# Side-chain swaps in a nanobody against an ATP cone protein

The target was the ATP cone domain-containing protein from Clostridium thermarum.

Target sequence: MKVIKKDRSIQDFDLRKTVLSIERASDDSNESINESDAENIANSITRELNKLGINMIESYKIKDIIIKVLQELGFNGLANIYARGSKQ

Starting nanobody, numbered sequentially rather than by an antibody scheme: QVQLQESGGGSVQAGGSLRLSCVASGSISSIASYDWYRQAPGKQRELVAGILRLGVKMYGDFVKGRFTISRDNAKNTVYLQMDSLKPEDTAVYYCAALVRRPDGPLENYWGHGTQVTVSS

Structure prediction before any mutation:
Amino acid sequence: MKVIKKDRSIQDFDLRKTVLSIERASDDSNESINESDAENIANSITRELNKLGINMIESYKIKDIIIKVLQELGFNGLANIYARGSKQ
Amino acid sequence: QVQLQESGGGSVQAGGSLRLSCVASGSISSIASYDWYRQAPGKQRELVAGILRLGVKMYGDFVKGRFTISRDNAKNTVYLQMDSLKPEDTAVYYCAALVRRPDGPLENYWGHGTQVTVSS
């Protein structure tokens, strides 16, 4: 999957860096996540992206999907911190 | 500030197995992920596998379940178990680390690489 950045450049989607950003947001919050939480988050993001059935996506739409996944998994505090601090 | 040393490369026949090791030293508490990359002659370097600080594992699509990344935190060592090897897996394999900086972007550190050769 390709990502269209704000500057219109195109890059490969890197789930690894996405999950690392979520881990950092967790470290900056009172809402710690463990390995099982991180795996569930990563798997849920992958499932949501696959449901779109597209090969290219704008970066702000990926951010929206990540926030939705965090909220649906019950990590509302983490979702708020991610929304404020993430600069993908 | 982070040093990475690969070992375990070598020659093997198709269908065989190898286990690569990477020992990390230096400011290892700052490591956000350990990764394995490979580069075949005339090709771009590509991600093989990564293991994140919390233990989440990720693999390149070409791996298709044949390789397994793991980590021993007591030894500061990351492993790549490579099974069902094919001639197209022939490459130099690099250990890499993404290091988290306090106020900056993630920074890559690279090992020197270890040769894997798979004969038909």

Every structure and outcome here reflects how a computer model saw the interface, and none was measured in a laboratory.

## The helix from target Leu15 to Arg24

The first candidate, p.Ala32Met + p.Met58Ile, came out about level with the starting nanobody in the prediction and was not kept. In the binder's CDR1, Met32 rested against target Leu20, as the smaller alanine had. In CDR2, Ile58 still met target Leu15 and Arg16 but fell short of Val19, which the longer methionine had reached. Binder Arg100 also lost its hydrogen bond to the backbone of target Leu20.

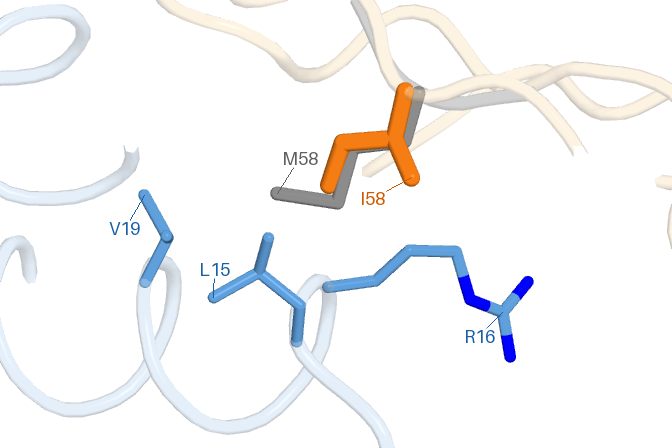
The swap p.Met58Ile is shown with the old side chain in gray, the new one in orange, and target Leu15, Arg16 and Val19 in blue. In every panel, a dashed line is a polar contact in that particular model; the text follows the consensus of the predictions, so the two can differ.

With p.Leu98Phe + p.Arg100Asp, both in CDR3, predicted binding was far weaker. Binder Leu98 had lain against target Arg16, while binder Arg100 had hydrogen-bonded to the backbone of target Leu20 and leaned on Arg24 despite their shared positive charge. The variant could not be placed reliably on the target. Aspartate may have been too short, or phenylalanine too bulky, but the pair did not separate these possibilities.

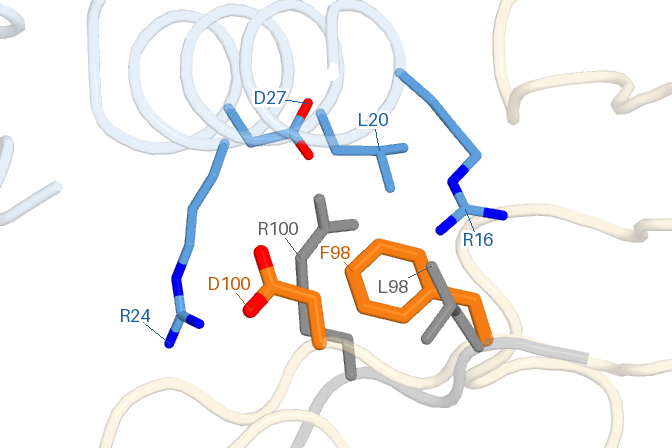
The swaps p.Leu98Phe + p.Arg100Asp are laid onto the earlier design's pose beside target Arg16, Leu20, Arg24 and Asp27.

The single swap p.Leu98Ile came out behind the starting design in the prediction. The side chain traded target Arg16 for Leu20. Binder Ser33 replaced Ala32 against that same leucine, and binder Leu52 gained contact with target Glu23. Isoleucine is as hydrophobic as leucine but branches closer to the backbone, so the cost probably came from shape.

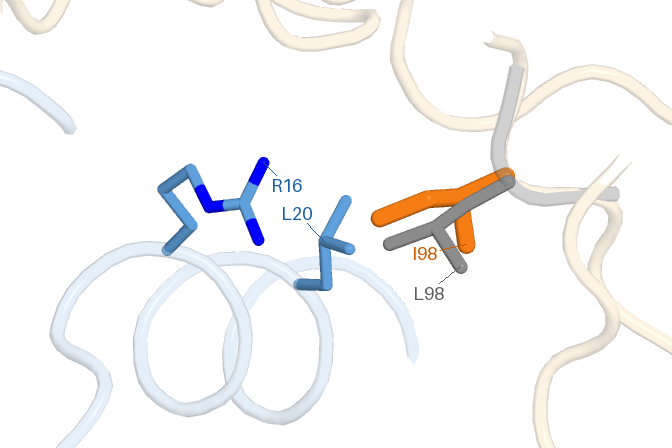
The swap p.Leu98Ile appears with target Arg16 and Leu20.

For p.Ser33Ala + p.Met58Ile + p.Pro105Ser, predicted binding was stronger, making this the best design so far. Binder Ala33 in CDR1 only grazed target Leu20, position 105 in CDR3 had no lasting contact with either side chain, and binder Ile58 again held target Leu15 and Arg16 without Val19.

More changed around the swaps. Binder Leu54 gained a backbone hydrogen bond to target Glu23 and contact with Ala38, and binder Val56 reached target Val19. Binder Ala32 drew back from target Leu20, while target Arg16 lost its hydrogen bond with binder Tyr37 and its packing with binder Asp35, though that salt bridge survived. The nanobody may have settled more firmly on CDR2, but no single swap could be credited.

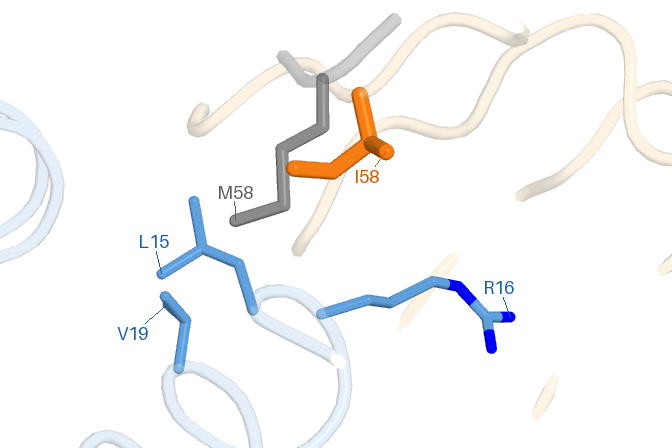
The swap p.Met58Ile is drawn beside target Leu15, Arg16 and Val19.

## The CDR2 surface and its neighbors

The candidate p.Asp35Tyr + p.Leu52Asp + p.Ile58Val fell far behind the best design so far in the prediction. It removed the salt bridge from CDR1 to target Arg16, put a charge where binder Leu52 had covered target Val19, Leu20 and Glu23, and shortened the side chain facing target Leu15. No dependable arrangement of the complex emerged. Breaking an ion pair and burying a carboxylate near a glutamate were both plausible causes.

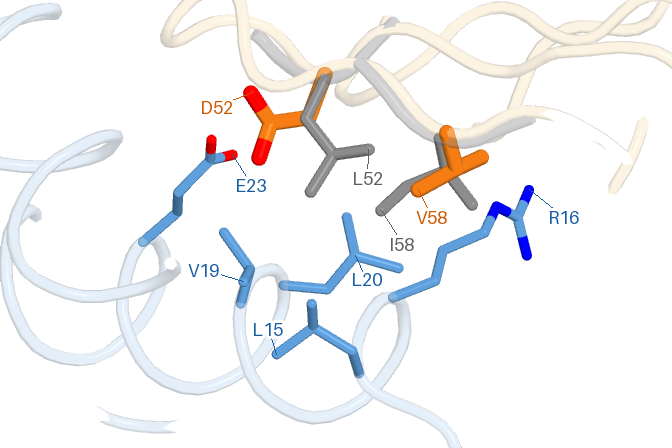
The swaps p.Leu52Asp + p.Ile58Val are overlaid on the earlier design's pose with target Leu15, Arg16, Val19, Leu20 and Glu23.

Combining p.Ala33Tyr + p.Leu54Val + p.Asp103Tyr made predicted binding much weaker. Binder Leu54 had nestled among target Glu23, Ile33 and Ala38, binder Ala33 had skimmed target Leu20, and binder Asp103 in CDR3 had made a backbone hydrogen bond to target Arg24. Valine may have underfilled the leucine's site, or a tyrosine may have lacked room, but the variant's placement was too uncertain to tell.

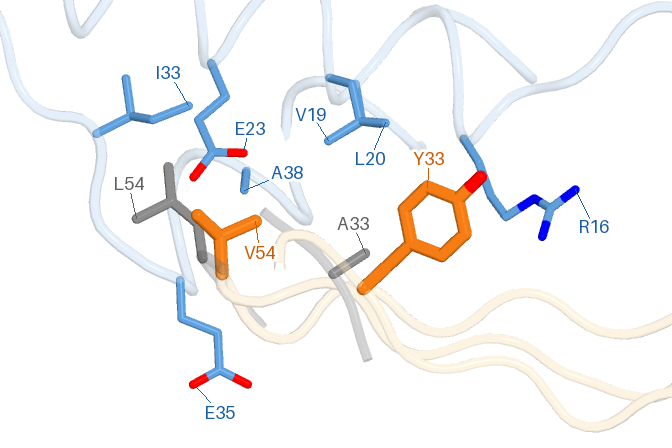
The swaps p.Ala33Tyr + p.Leu54Val are shown among target Arg16, Val19, Leu20, Glu23, Ile33, Glu35 and Ala38.

The adjacent CDR2 swaps p.Lys57Ile + p.Ile58Phe came out ahead in the prediction, and both were carried forward. Binder position 57 had no persistent contact before or after, and Phe58 touched target Leu15 and Arg16 just as isoleucine had. The unchanged partners did not explain the gain, although a flat ring might cover more of the leucine and of the arginine's hydrocarbon stem.

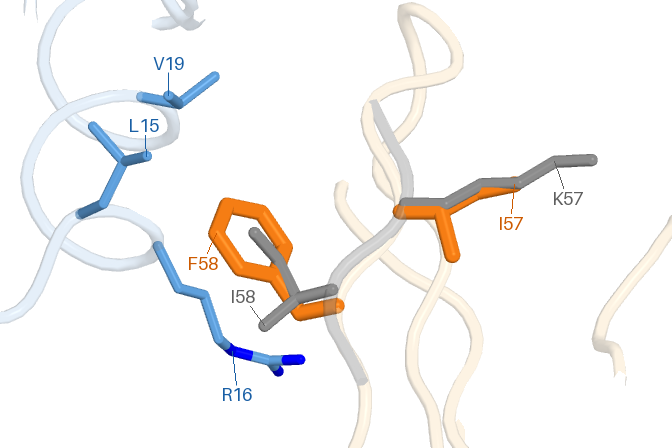
The swaps p.Lys57Ile + p.Ile58Phe appear with target Leu15, Arg16 and Val19.

After p.Asp35Glu + p.Arg53Tyr + p.Phe58Gly, predicted binding was far weaker, and the model found no trustworthy fit. The swaps lengthened the acid paired with target Arg16, removed the positive charge paired with target Asp27, and stripped away the ring beside target Leu15 and Arg16. Any of them could have contributed, since even a swap that preserves charge can upset the geometry of a salt bridge.

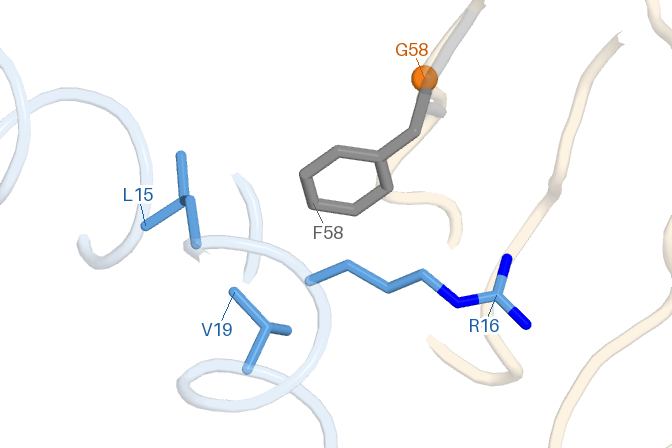
The swap p.Phe58Gly is set onto the earlier design's pose next to target Leu15, Arg16 and Val19.

Another CDR2 pair, p.Gly50Gln + p.Leu54Tyr, landed far behind in the prediction. Binder Gly50 had made no consistent contact with the target, but adding a side chain there could have crowded the nanobody's own residues. Tyrosine may also have been too large for the leucine's place among target Glu23, Ile33 and Ala38. Without a reliable model of the complex, both explanations remained guesses.

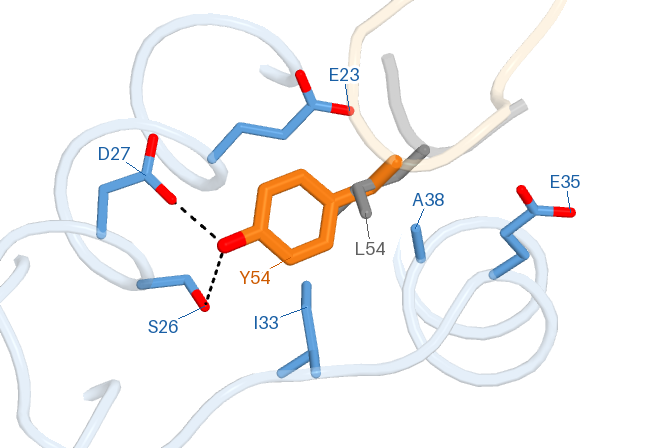
The swap p.Leu54Tyr is drawn with target Glu23, Ser26, Asp27, Ile33, Glu35 and Ala38.

On its own, p.Phe58Ile gave weaker predicted binding than the best design so far. Isoleucine still touched target Leu15 and Arg16, though binder Asp103 lost its backbone hydrogen bond to target Arg24. Because binder Ile57 stayed in place, this candidate isolated position 58 and suggested that the ring had contributed to the earlier gain. Phe58 was retained.

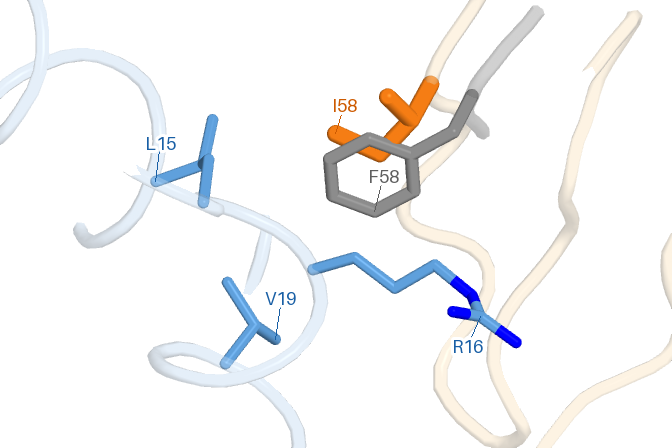
The swap p.Phe58Ile is shown against target Leu15, Arg16 and Val19.

## CDR1 and CDR3 around target Leu20 and Arg24

The combination p.Ala33Ser + p.Phe58Ile + p.Arg100Glu came out far behind in the prediction, with no well-defined complex. Binder Ala33 had only brushed target Arg16, and the isoleucine swap alone had cost less. That cast suspicion on the charge reversal at binder position 100, where arginine had engaged target Leu20 and Arg24, though this candidate could not establish it.

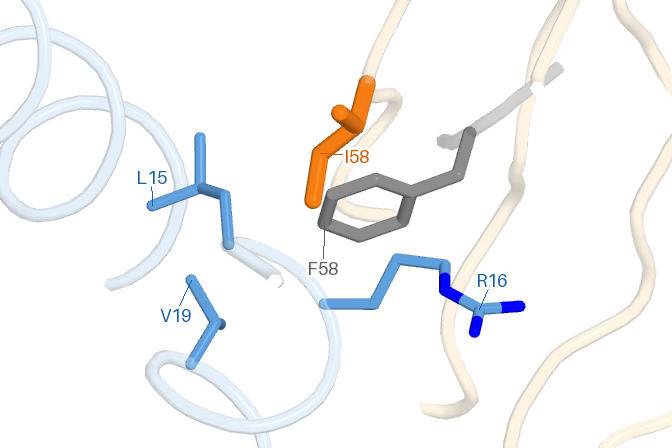
The swap p.Phe58Ile appears beside target Leu15, Arg16 and Val19.

With p.Ala32Tyr + p.Arg100Glu, predicted binding was weaker. Where alanine had hardly reached the target, binder Tyr32 lay against target Leu20, Arg24 and Asp27 and hydrogen-bonded to the aspartate. Binder Glu100 formed a salt bridge with target Arg24 but gave up arginine's bond to the Leu20 backbone.

Elsewhere, binder Leu54 reached target Glu35 while losing its backbone bond to Glu23, and binder Phe58 reached target Val19. The backbone bond to target Arg24 passed from binder Asp103 to Gly104. The attractive new contacts apparently did not repay what was lost.

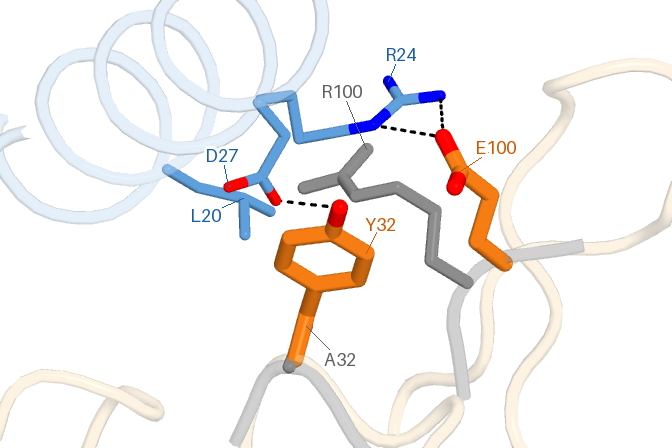
The swaps p.Ala32Tyr + p.Arg100Glu are shown with target Leu20, Arg24 and Asp27.

Tried alone, p.Arg100Glu left predicted binding far weaker, and the nanobody had no convincing position on the target. Removing a positive charge beside target Arg24 looked sensible, but glutamate cannot donate a hydrogen bond to a backbone carbonyl, and it may have been repelled by target Asp27 and Asp28. Comparison with the previous candidate suggested that binder Tyr32 had partly offset the damage.

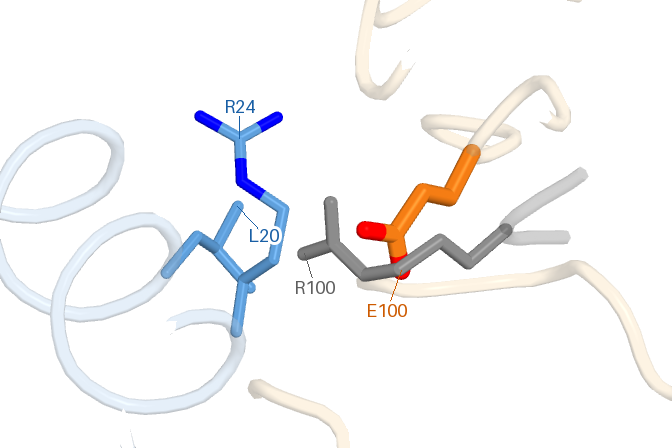
The swap p.Arg100Glu is drawn next to target Leu20 and Arg24.

The swaps p.Leu52Tyr + p.Arg100Val + p.Gly104Trp put the design far behind in the prediction. They enlarged the residue facing target Val19, Leu20 and Glu23, removed the arginine's reach and hydrogen bond, and replaced a flexible CDR3 glycine near target Arg24 with a bulky ring. Crowding and lost contacts were both possible, but the resulting structure was too doubtful to assign blame.

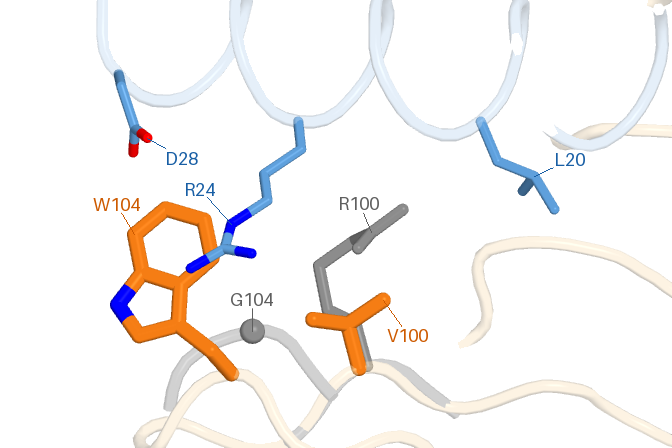
The swaps p.Arg100Val + p.Gly104Trp are laid onto the earlier design's pose near target Leu20, Arg24 and Asp28.

Further along CDR3, p.Leu106Glu made predicted binding stronger and joined the best design so far. Leucine had merely grazed target Leu20, whereas glutamate formed a salt bridge with target Arg24. Binder Leu54, Phe58 and Leu98 gained contact with target Glu35, Val19 and Leu20, respectively, while the backbone-mediated hydrogen bonds involving binder Leu54, Arg100 and Asp103 disappeared.

The likely benefit was that target Arg24 acquired an acidic partner while binder Arg100 stayed. Since the design improved without that residue's hydrogen bond, the bond alone probably did not explain the arginine's value.

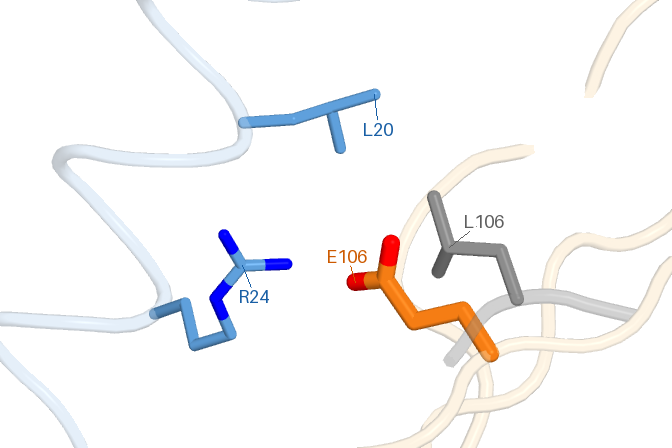
The swap p.Leu106Glu appears with target Leu20 and Arg24.

The candidate p.Ser30Gly + p.Ala32Met + p.Phe58Ile came out ahead in the prediction and was kept. Binder position 30 in CDR1 had no stable contact either way, while Met32 pressed against target Leu20 and Arg24, where alanine had offered little. Binder Ile58 lost the ring's contact with target Val19, binder Val56 gained target Ala42, and binder Leu52 left target Glu23.

Methionine's added packing was a plausible source of the gain, but it was not isolated. Met32 with Ile58 had made no clear difference in the starting design, and replacing Phe58 alone had been unfavorable, so the surrounding sequence seemed to matter.

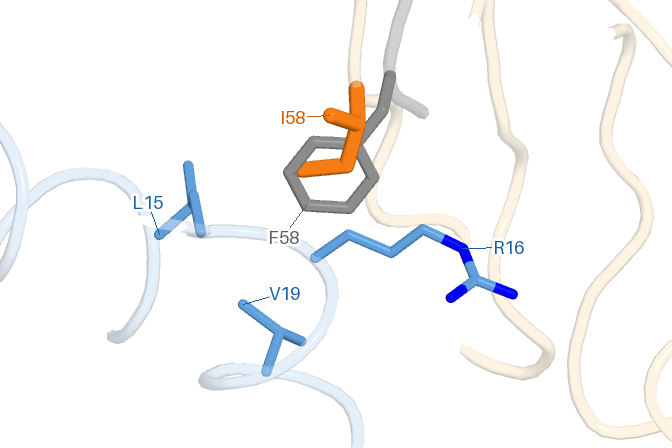
The swap p.Phe58Ile is drawn with target Leu15, Arg16 and Val19.

## The whole interface

The best design overall differed from the start by p.Ser30Gly + p.Ala32Met + p.Ser33Ala + p.Lys57Ile + p.Met58Ile + p.Pro105Ser + p.Leu106Glu. Its predicted binding was far stronger than that of the starting nanobody, and its interface was modelled with confidence.

Final sequence: QVQLQESGGGSVQAGGSLRLSCVASGSISGIMAYDWYRQAPGKQRELVAGILRLGVIIYGDFVKGRFTISRDNAKNTVYLQMDSLKPEDTAVYYCAALVRRPDGSEENYWGHGTQVTVSS

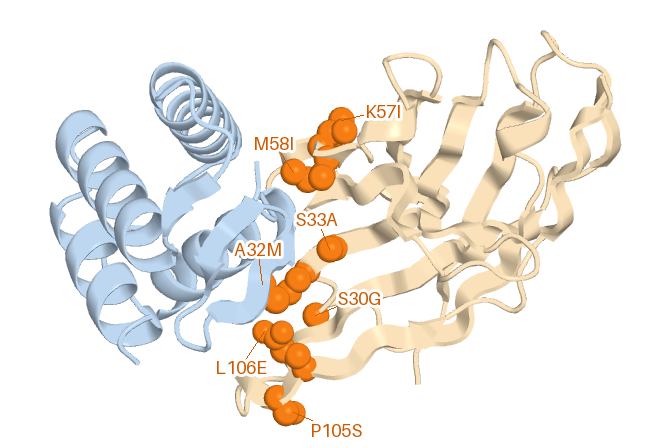
The whole final complex is shown with the target in pale blue, the binder in pale orange, and the side chains that differ from the start as orange spheres.

The predictions favored a hydrophobic center built on the binder's CDR2, with Leu52 on target Val19 and Leu20, Leu54 among target Glu23, Ile33, Glu35 and Ala38, and Val56 on target Val19, Ala38 and Ala42. Binder position 58 suited a sizeable hydrophobic side chain against target Leu15 and Arg16: phenylalanine won the direct comparison, though isoleucine served in the final design. Binder Met32 and Leu98 added cover for target Leu20.

Around that center, the predictions favored complementary charges. Binder Asp35 paired with target Arg16, binder Arg53 with target Asp27, the binder's framework Arg71 with target Glu35, and binder Glu106 with target Arg24. Binder Arg100 ended up bridging to target Asp27 and Asp28, which may explain why an acid suited position 106 but not position 100.

The clearest swaps to avoid, as predicted, were glutamate at binder position 100 and isoleucine at 98. Combinations that replaced binder Asp35, Leu52, Arg53 or Leu54 also fared very poorly, although none of those swaps was tested alone. The favored designs kept these residues and added packing or a matching charge at positions that had scarcely reached the target.